# Redesigning a minibinder, side chain by side chain

The target is an NADPH-dependent FMN reductase-like domain-containing protein from Bdellovibrionota.

Target sequence: MKKIVIIAASDNENLKLAKKFKLLLSKKACEIVLWNLVSIDLPMYTQKREKEKIPGDIFEFMRILEVADSIIFITPEYNGGVPPILSNFLAWISRSGKQDWRKCFNKKQAALATHSGNGGLRVLSALRVQLVYLGMNVIGREVVTTYDNELNQNDLVDVVNQLID

Starting binder: KKRREEFEFRGIIIEVPVDEDDEGDDDDETAASLIRRAKRAQADGEDGDEIRALYRRLVAAVYR

Backbone model:
């Protein structure tokens, strides 16, 4: 049975998009966890905070990620790039793996999605490069929505089908 | 046959299939039991530490 993690890097439209992924996956034989990073509200990663105390939530996230088959990243585009909240999450997970910094990502499937004002070309490209560096197999088809362009249901369904194959 | 159970805690939603005949007895360490107890604790207004403890046990039961 597939284990799928959905990560929403912002509230509102990107959280709605994350929940649309969840709704389709709920019809499949899989286990789902959805993380709303805004509500989780991790402290800013610094080397100082890592030395003092790794947040307890990080160890639970790592437990889930280690056995997960796939991760869906739903992200806004801030200043043409990956938002601080998502970069912060990635930093906490990778740094907490110490010498095995890829262990929560390596060889796992990734899917990318965005709701953004201008289609998110830059954020999705930048995130793809980071995830490949972390050893992920990133699905080629992306799910893109904007205020002017509604969700293409066929793209959503195609990505979901690849995640449960 | 399996039904789907869902639990939400602090921006985290966990949804898992559970056996349809699993009533989720309080003495069990199954996903069904832990979800039912966590939902009950939330409805009763229990503090976050108790709910977090049930969440951790749920994670351990599902993600082994």
């Amino acid at each position: 049975m597939k284990k799928i993690v959905i990560i929403a890097a912002s509230d509102n439209e990107n959280l709605k998009l994350a929940k649309k992924f969840k709704l389709l996956l709920s019809k499949k034989a899989c286990e789902i966890v959805l993380w709303n990073l805004v509500s989780i509200d991790l402290p800013m990663y610094t080397q100082k905070r890592e030395k003092e105390k790794i947040p307890g939530d990080i160890f639970e996230f790592m437990r889930i990620l280690e056995v997960a088959d796939s991760i869906i990243f739903i992200t806004p585009e801030y200043n043409g790039g990956v938002p601080p909240i998502l970069s912060n999450f990635l930093a906490w997970i990778s740094r907490s793996g110490k010498q095995d910094w890829r262990k929560c990502f390596n060889k796992k499937q990734a899917a990318l999605a965005t709701h953004s004002g201008n289609g998110g070309l830059r954020v999705l490209s930048a995130l793809r490069v980071q995830l490949v560096y972390l050893g992920m197999n990133v699905i080629g088809r992306e799910v893109v929505t904007t205020y002017d362009n509604e969700l293409n249901q066929n793209d959503l369904v195609d990505v979901v089908n690849q995640l449960i194959d | 046959k399996k039904r789907r159970e869902e639990f939400e805690f602090r921006g985290i939603i966990i949804e898992v299939p559970v056996d349809e005949d699993d009533e989720g007895d309080d003495d069990d360490e199954t996903a069904a039991s832990l979800i039912r107890r966590a939902k009950r604790a939330q409805a009763d207004g229990e503090d976050g530490d108790e709910i977090r403890a049930l969440y951790r046990r749920l994670v351990a039961a599902v993600y082994r």

All structures and changes in binding described here are computed predictions, not measurements.

## 1. What does Ile13Tyr do on the binder's second strand?

The binder's Ile13 rests against target Lys22 and shares a backbone hydrogen bond with target Leu34. Tyrosine is predicted to impair binding severely, so the starting design remains the running best.

Tyr13 keeps both interactions and adds packing with Leu34, but binder Glu15 no longer lies against Lys22. The large ring may crowd its neighbors where the two proteins pair their strands.

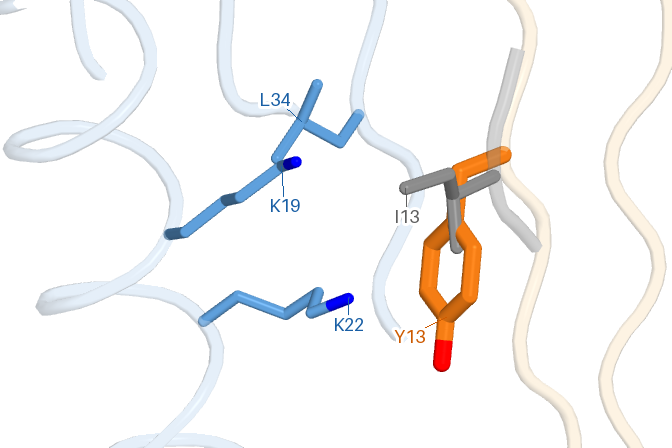
Ile13Tyr, with the old side chain in gray, the new one in orange, and target Lys19, Lys22 and Leu34 in blue. Dashes in these pictures mark polar contacts in a single prediction; the text follows the consensus of the predictions, so the two can differ.

## 2. How does Lys2Leu fare near the start of the chain?

Lys2, on the binder's first strand, has no lasting contact with the target. Predicted affinity is essentially unchanged with leucine, and the replacement is not kept. Leu2 only grazes target Met1, probably burying too little hydrophobic surface to matter.

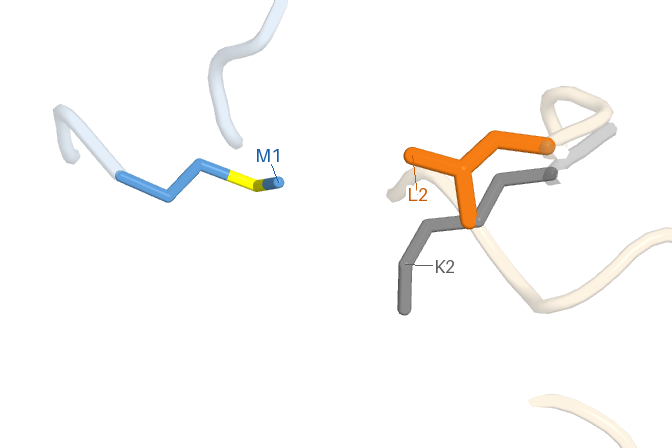
Lys2Leu beside target Met1.

## 3. What happens with Pro17Leu?

The binder's Pro17 sits on the second strand, against target Met1 and Glu31. Leucine is predicted to improve binding and becomes part of the running best.

Leu17 touches target Met1 and Ala29, and its backbone hydrogen-bonds to Glu31, although binder Ile14 loses contact with target Val33. Proline has no backbone NH to donate, so the benefit may come from freeing that group as well as from the longer hydrophobic side chain.

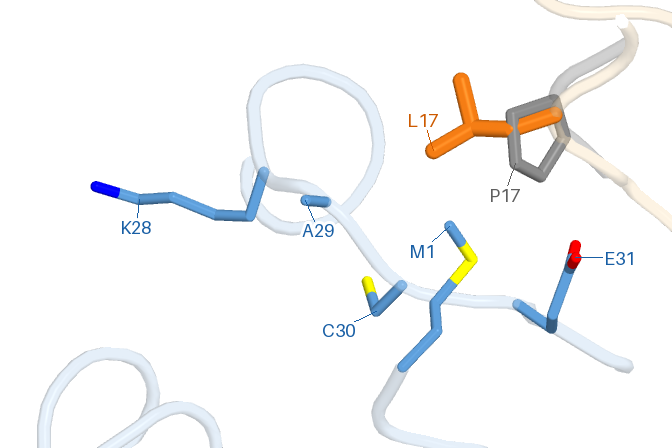
Pro17Leu with target Met1 and the stretch from Lys28 to Glu31.

## 4. What is the effect of Val16Tyr + Arg56Lys?

Val16, on the binder's second strand, touches target Glu31, while Arg56, on its second helix, lies against target Glu60 and forms a salt bridge with it. The pair brings a large predicted loss and is dropped.

Both new residues touch the same partners, but the salt bridge disappears, as does the hydrogen bond from binder Leu17 to Glu31. Losing these polar links could explain the result, though neither replacement can be blamed alone.

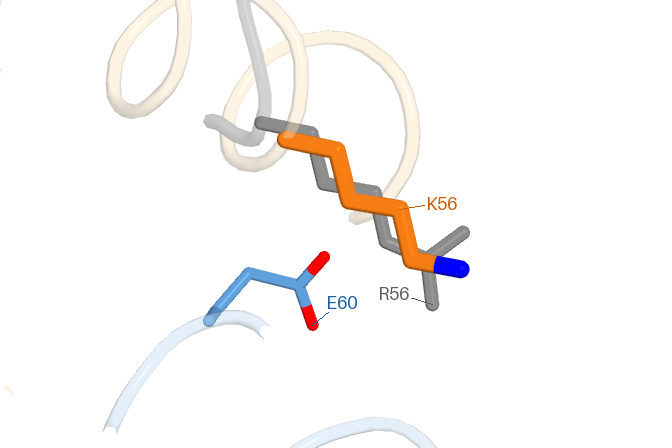
Arg56Lys next to target Glu60.

## 5. How does Gly48Asp + Tyr55Arg play out on the second helix?

The binder's Gly48 makes no steady target contact, and its Tyr55 leans on target Glu60. Predicted affinity increases, and both replacements are carried forward.

Arg55 still touches Glu60 and now forms salt bridges with it and with target Asp57. Binder Arg56 also gains a bridge to Asp57. Matching this acidic patch with positive charge is the likeliest explanation, but Asp48, which has no steady partner, could contribute indirectly.

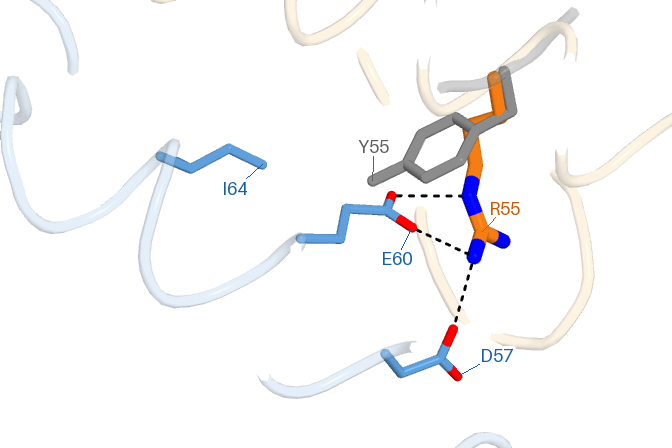
Tyr55Arg with target Asp57, Glu60 and Ile64.

## 6. What comes of Ile13Phe + Arg64Tyr?

In the running best, Ile13 contacts target Lys22 and Leu34, while the binder's last residue, Arg64, just brushes target Val67. The calculation strongly disfavors this combination, and neither replacement stays.

Phe13 retains Leu34 but trades Lys22 for target Lys19, and Tyr64 settles against target Arg63. Binder Leu17 loses its links to target Ala29 and Glu31. Together with trial 1, this suggests that position 13 accommodates rings poorly, although Tyr64 may share the responsibility.

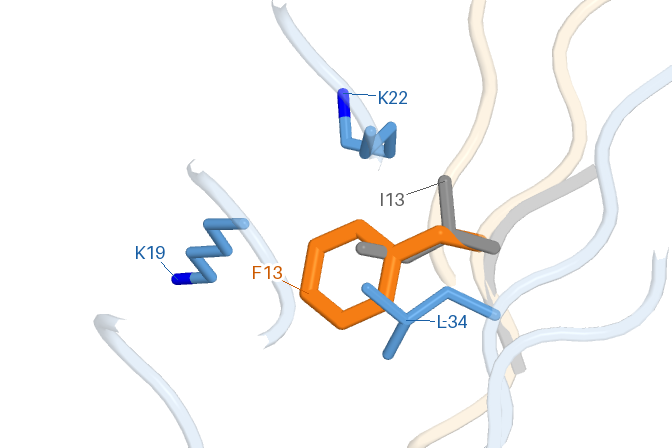
Ile13Phe among target Lys19, Lys22 and Leu34.

## 7. What does exchanging isomers in Ile12Leu + Leu17Ile do?

Binder Ile12 nestles against target Trp35, Ile40 and Phe61. Binder Leu17 touches target Met1 and Ala29 and hydrogen-bonds to Glu31. Predicted affinity decreases sharply, so the running best stands.

Leu12 keeps Trp35 and reaches target Val33 but gives up Ile40 and Phe61, while Ile17 holds only Met1. Leucine and isoleucine differ in where they branch, so shape appears to matter beyond hydrophobicity at one or both sites.

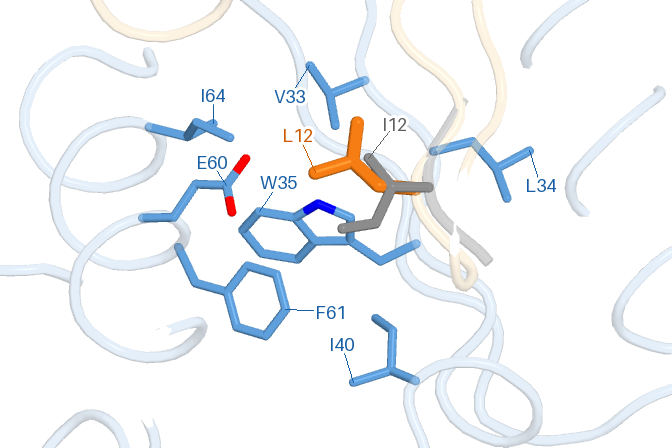
Ile12Leu with nearby target residues, including Val33, Trp35, Ile40 and Phe61.

## 8. How does the design respond to Ile13Thr?

This replacement again removes the binder isoleucine that touches target Lys22 and Leu34. It is predicted to be harmless but offers no clear advantage, and Ile13 stays.

Thr13 loses both packing contacts yet preserves the backbone hydrogen bond to Leu34. A compact, beta-branched residue that suits a strand may be enough in this setting.

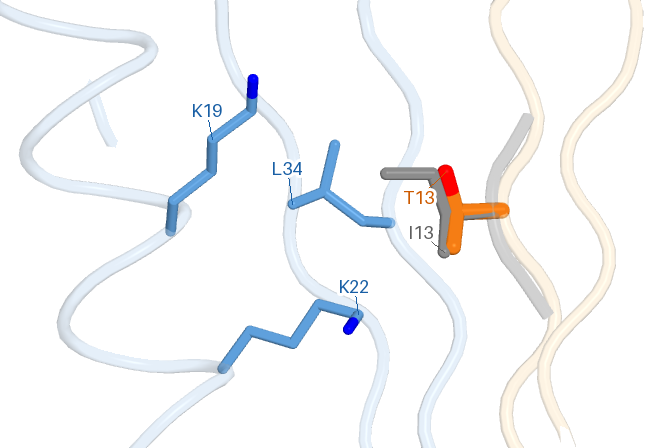
Ile13Thr near target Lys19, Lys22 and Leu34.

## 9. What does Gly11Asp do in the loop before the second strand?

The binder's Gly11 makes a backbone hydrogen bond with target Asn36. Aspartate is predicted to be very harmful and is discarded.

Asp11 keeps that bond and adds packing and a hydrogen bond with target Ser39. Elsewhere, binder Ile13 and Val62 lose their packing with target Leu34 and Glu31, respectively. The local contacts do not explain the loss; perhaps the loop needs a backbone shape that glycine adopts more easily.

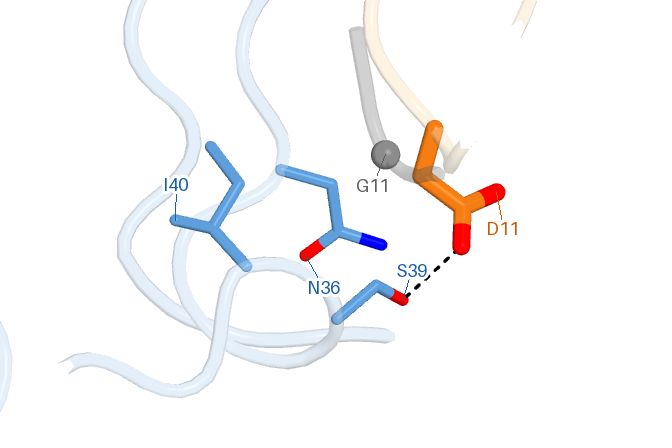
Gly11Asp with target Asn36, Ser39 and Ile40.

## 10. Where does Arg4Tyr + Glu6His lead?

On the binder's first strand, Arg4 touches target Ser26 and hydrogen-bonds to the backbone of Ser26, Lys28 and Cys30. Binder Glu6 forms a salt bridge with target Lys22. Replacing both is predicted to impair binding greatly, and the originals remain.

Tyr4 still touches Ser26, but of the hydrogen bonds only that to Cys30 survives. His6 finds no stable partner. Tyrosine cannot mimic arginine's fan of hydrogen-bond donors, and histidine is usually uncharged, so either could contribute.

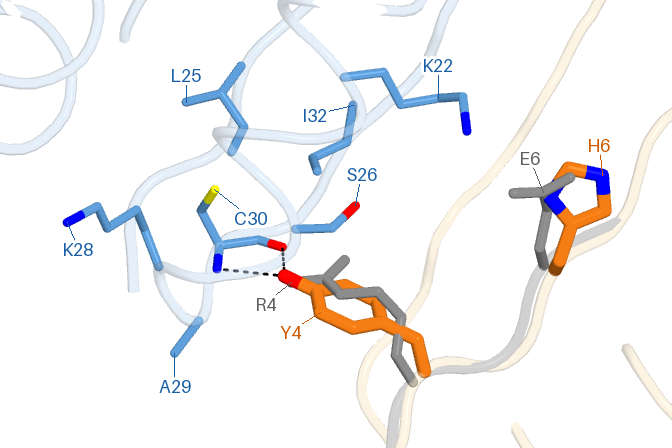
Arg4Tyr + Glu6His with target residues including Lys22, Ser26, Lys28 and Cys30.

## 11. What follows from Ile14Asn + Val62Ile?

The binder's strand residue Ile14 meets target Val33, and its helix residue Val62 meets target Glu31. The result is a large predicted loss, leaving the running best unchanged.

The variant cannot be placed reliably on the target, so its contacts are unknown. Putting polar asparagine at a hydrophobic strand position is a plausible cause, but the trial does not separate it from the added bulk at 62.

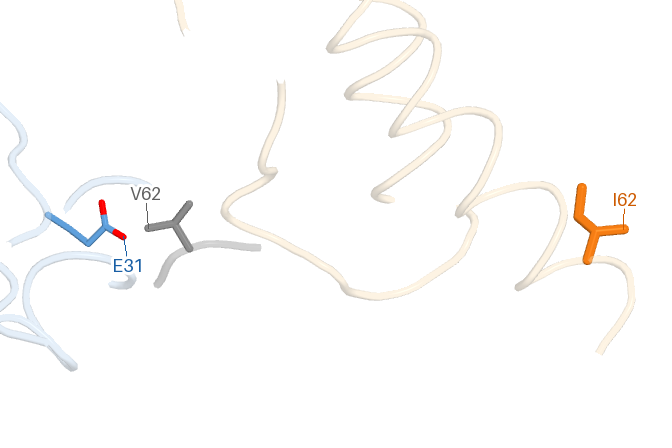
Val62Ile beside target Glu31, with the variant superimposed on the earlier design's pose.

## 12. How does Tyr63Arg fare in the binder's tail?

Binder Tyr63 lies against target Lys3, Ile64 and Val67. Arginine is heavily disfavored by the calculation, so tyrosine is retained.

The new arginine forms a salt bridge with target Glu66, touches target Arg63 and Val67, and hydrogen-bonds to the backbone of that Arg63. However, it abandons Lys3 and Ile64, and binder Arg56 loses its bridge to target Asp57 and ends up near the like-charged target Arg63. The added polar contacts apparently cannot make up for lost ring packing and a poorer charge arrangement.

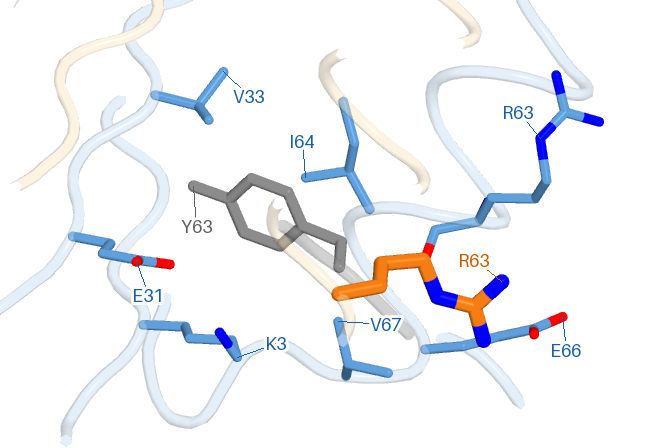
Tyr63Arg with target residues including Lys3, Arg63, Ile64, Glu66 and Val67.

## 13. What does Glu15Ser do in the middle of the second strand?

Binder Glu15 touches target Lys22 and Ile32, with a salt bridge to Lys22, a hydrogen bond to target Ser26 and a backbone hydrogen bond to Ile32. Serine gives a predicted gain and joins the running best.

Ser15 keeps only the backbone bond, while binder Lys2 and Val16 pick up contacts with target Met1 and Glu31, respectively. These changes do not readily explain the gain. A shorter side chain might let the paired strands settle together more comfortably.

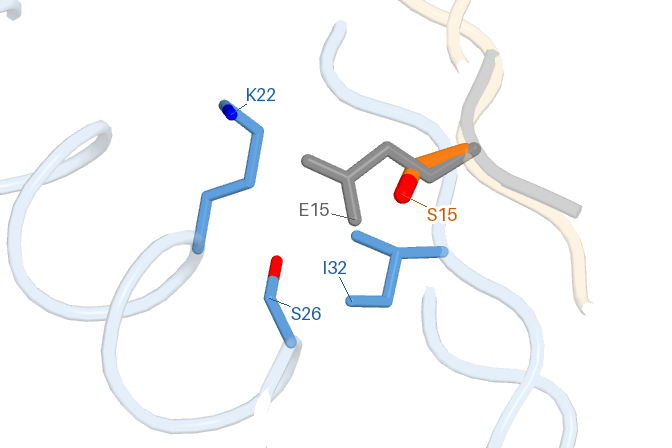
Glu15Ser with target Lys22, Ser26 and Ile32.

## 14. What happens under Ile13Thr + Ser15Ala?

Binder Ile13 and Ser15 make backbone hydrogen bonds to target Leu34 and Ile32, respectively, and Ile13 also rests on target Lys22 and Leu34. Predicted affinity decreases, and the pair is set aside.

Both backbone bonds persist, but the packing at 13 is gone. Since threonine is tolerated in trial 8, alanine, a weaker strand former, may be responsible. Alternatively, isoleucine's packing may matter more once Glu15 is absent.

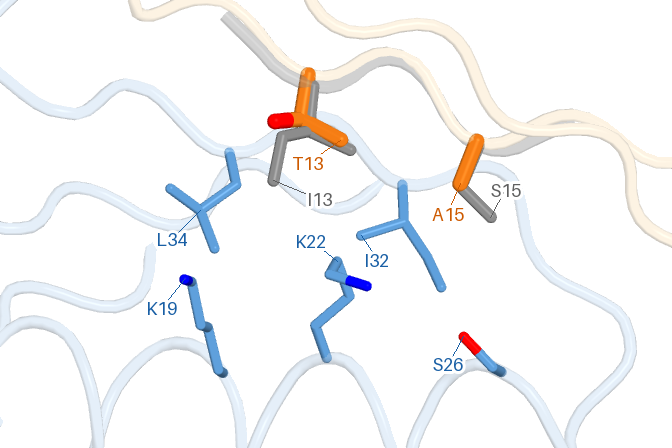
Ile13Thr + Ser15Ala with target Lys19, Lys22, Ser26, Ile32 and Leu34.

## 15. What is the effect of Arg10Tyr?

The binder's loop residue Arg10 now only skims target Ser39 and Ile40. Tyrosine is predicted to be harmful and is not adopted.

Tyr10 makes the same faint contacts, and binder Arg56 stops leaning on target Glu60. The contacts offer little explanation, though removing a positive charge may weaken longer-range attraction to the target's acidic patch.

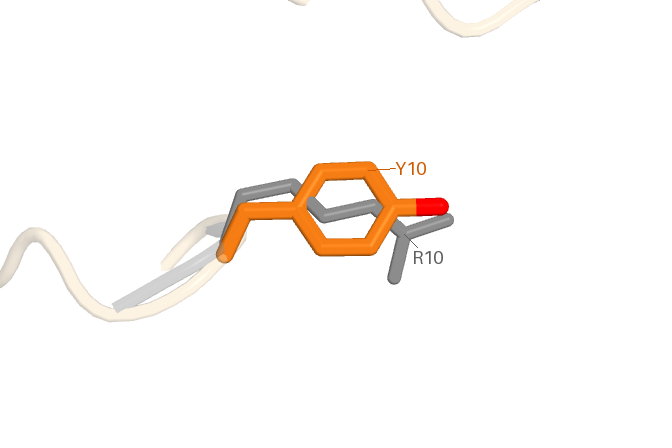
Arg10Tyr, with no target residue near enough to be drawn.

## 16. How does Val59Phe sit on the second helix?

Binder Val59 fits against Glu60, Arg63 and Ile64 on a target helix. The calculation disfavors phenylalanine, so valine stays.

Phe59 keeps Glu60 and Ile64 and reaches target Val33 but leaves Arg63, while binder Arg56 loses its salt bridge to target Asp57. The bulkier side chain may disturb the way the helices meet.

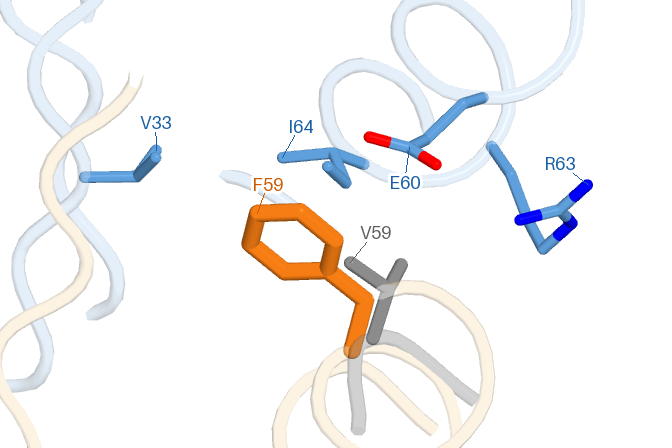
Val59Phe with target Val33, Glu60, Arg63 and Ile64.

## 17. What does Arg64Lys do at the C-terminus?

Binder Arg64 makes only glancing contact with target Arg63 and Val67. Predicted binding stays about level, and arginine is kept. Lys64 has no persistent target contact, consistent with a conservative replacement at the fringe of the interface.

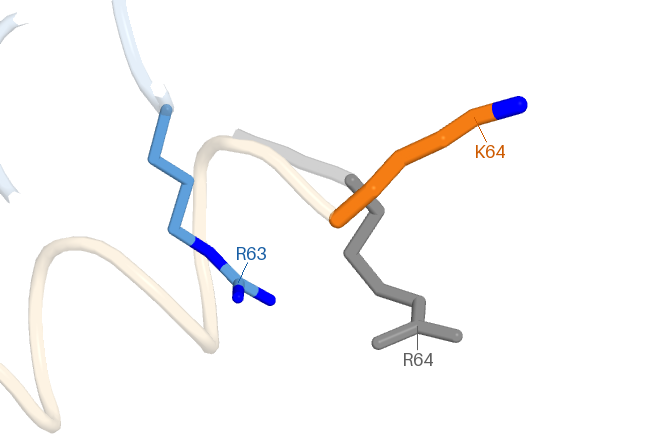
Arg64Lys near target Arg63.

## What this target wants from a binder

The best design overall comes from trial 13 and carries Glu15Ser + Pro17Leu + Gly48Asp + Tyr55Arg. It is predicted to bind far better than the starting design, and its interface is modelled with confidence.

Final binder: KKRREEFEFRGIIISVLVDEDDEGDDDDETAASLIRRAKRAQADGEDDDEIRALRRRLVAAVYR

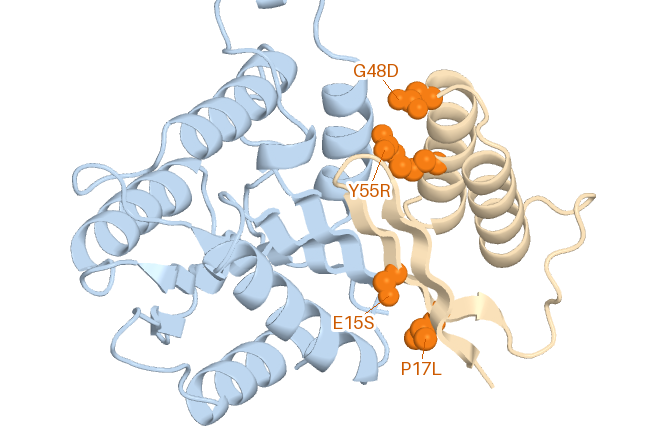
The final complex, with the target in pale blue, the binder in pale orange and the side chains that differ from the start as orange spheres.

The predictions favor a binder strand that pairs with the target's, using backbone hydrogen bonds from positions 11, 13 and 15 to target Asn36, Leu34 and Ile32. The preferred binder residues are glycine at 11, a compact beta-branched residue at 13 and serine at 15. Hydrophobic side chains complete the fit: Ile12 against target Trp35, Ile40 and Phe61, Ile14 against target Val33, and Leu17 against target Met1 and Ala29.

On one side of that strand, the favored design keeps Arg4 bonded to the target's backbone around Lys28 and Glu6 paired with target Lys22. On the other, binder arginines at 52, 55 and 56 face the acidic patch of target Asp57 and Glu60, while the binder's small Val59 and aromatic Tyr63 cover the surface around target Ile64.

The calculations argue against rings at binder positions 10, 13 and 59, aspartate at 11 and arginine at 63. They also discourage disturbing positions 4, 6, 12, 14 and 56, though that evidence comes only from paired replacements. Extra contacts alone are a poor guide to predicted affinity, since several disfavored replacements gain new partners while loosening interactions elsewhere.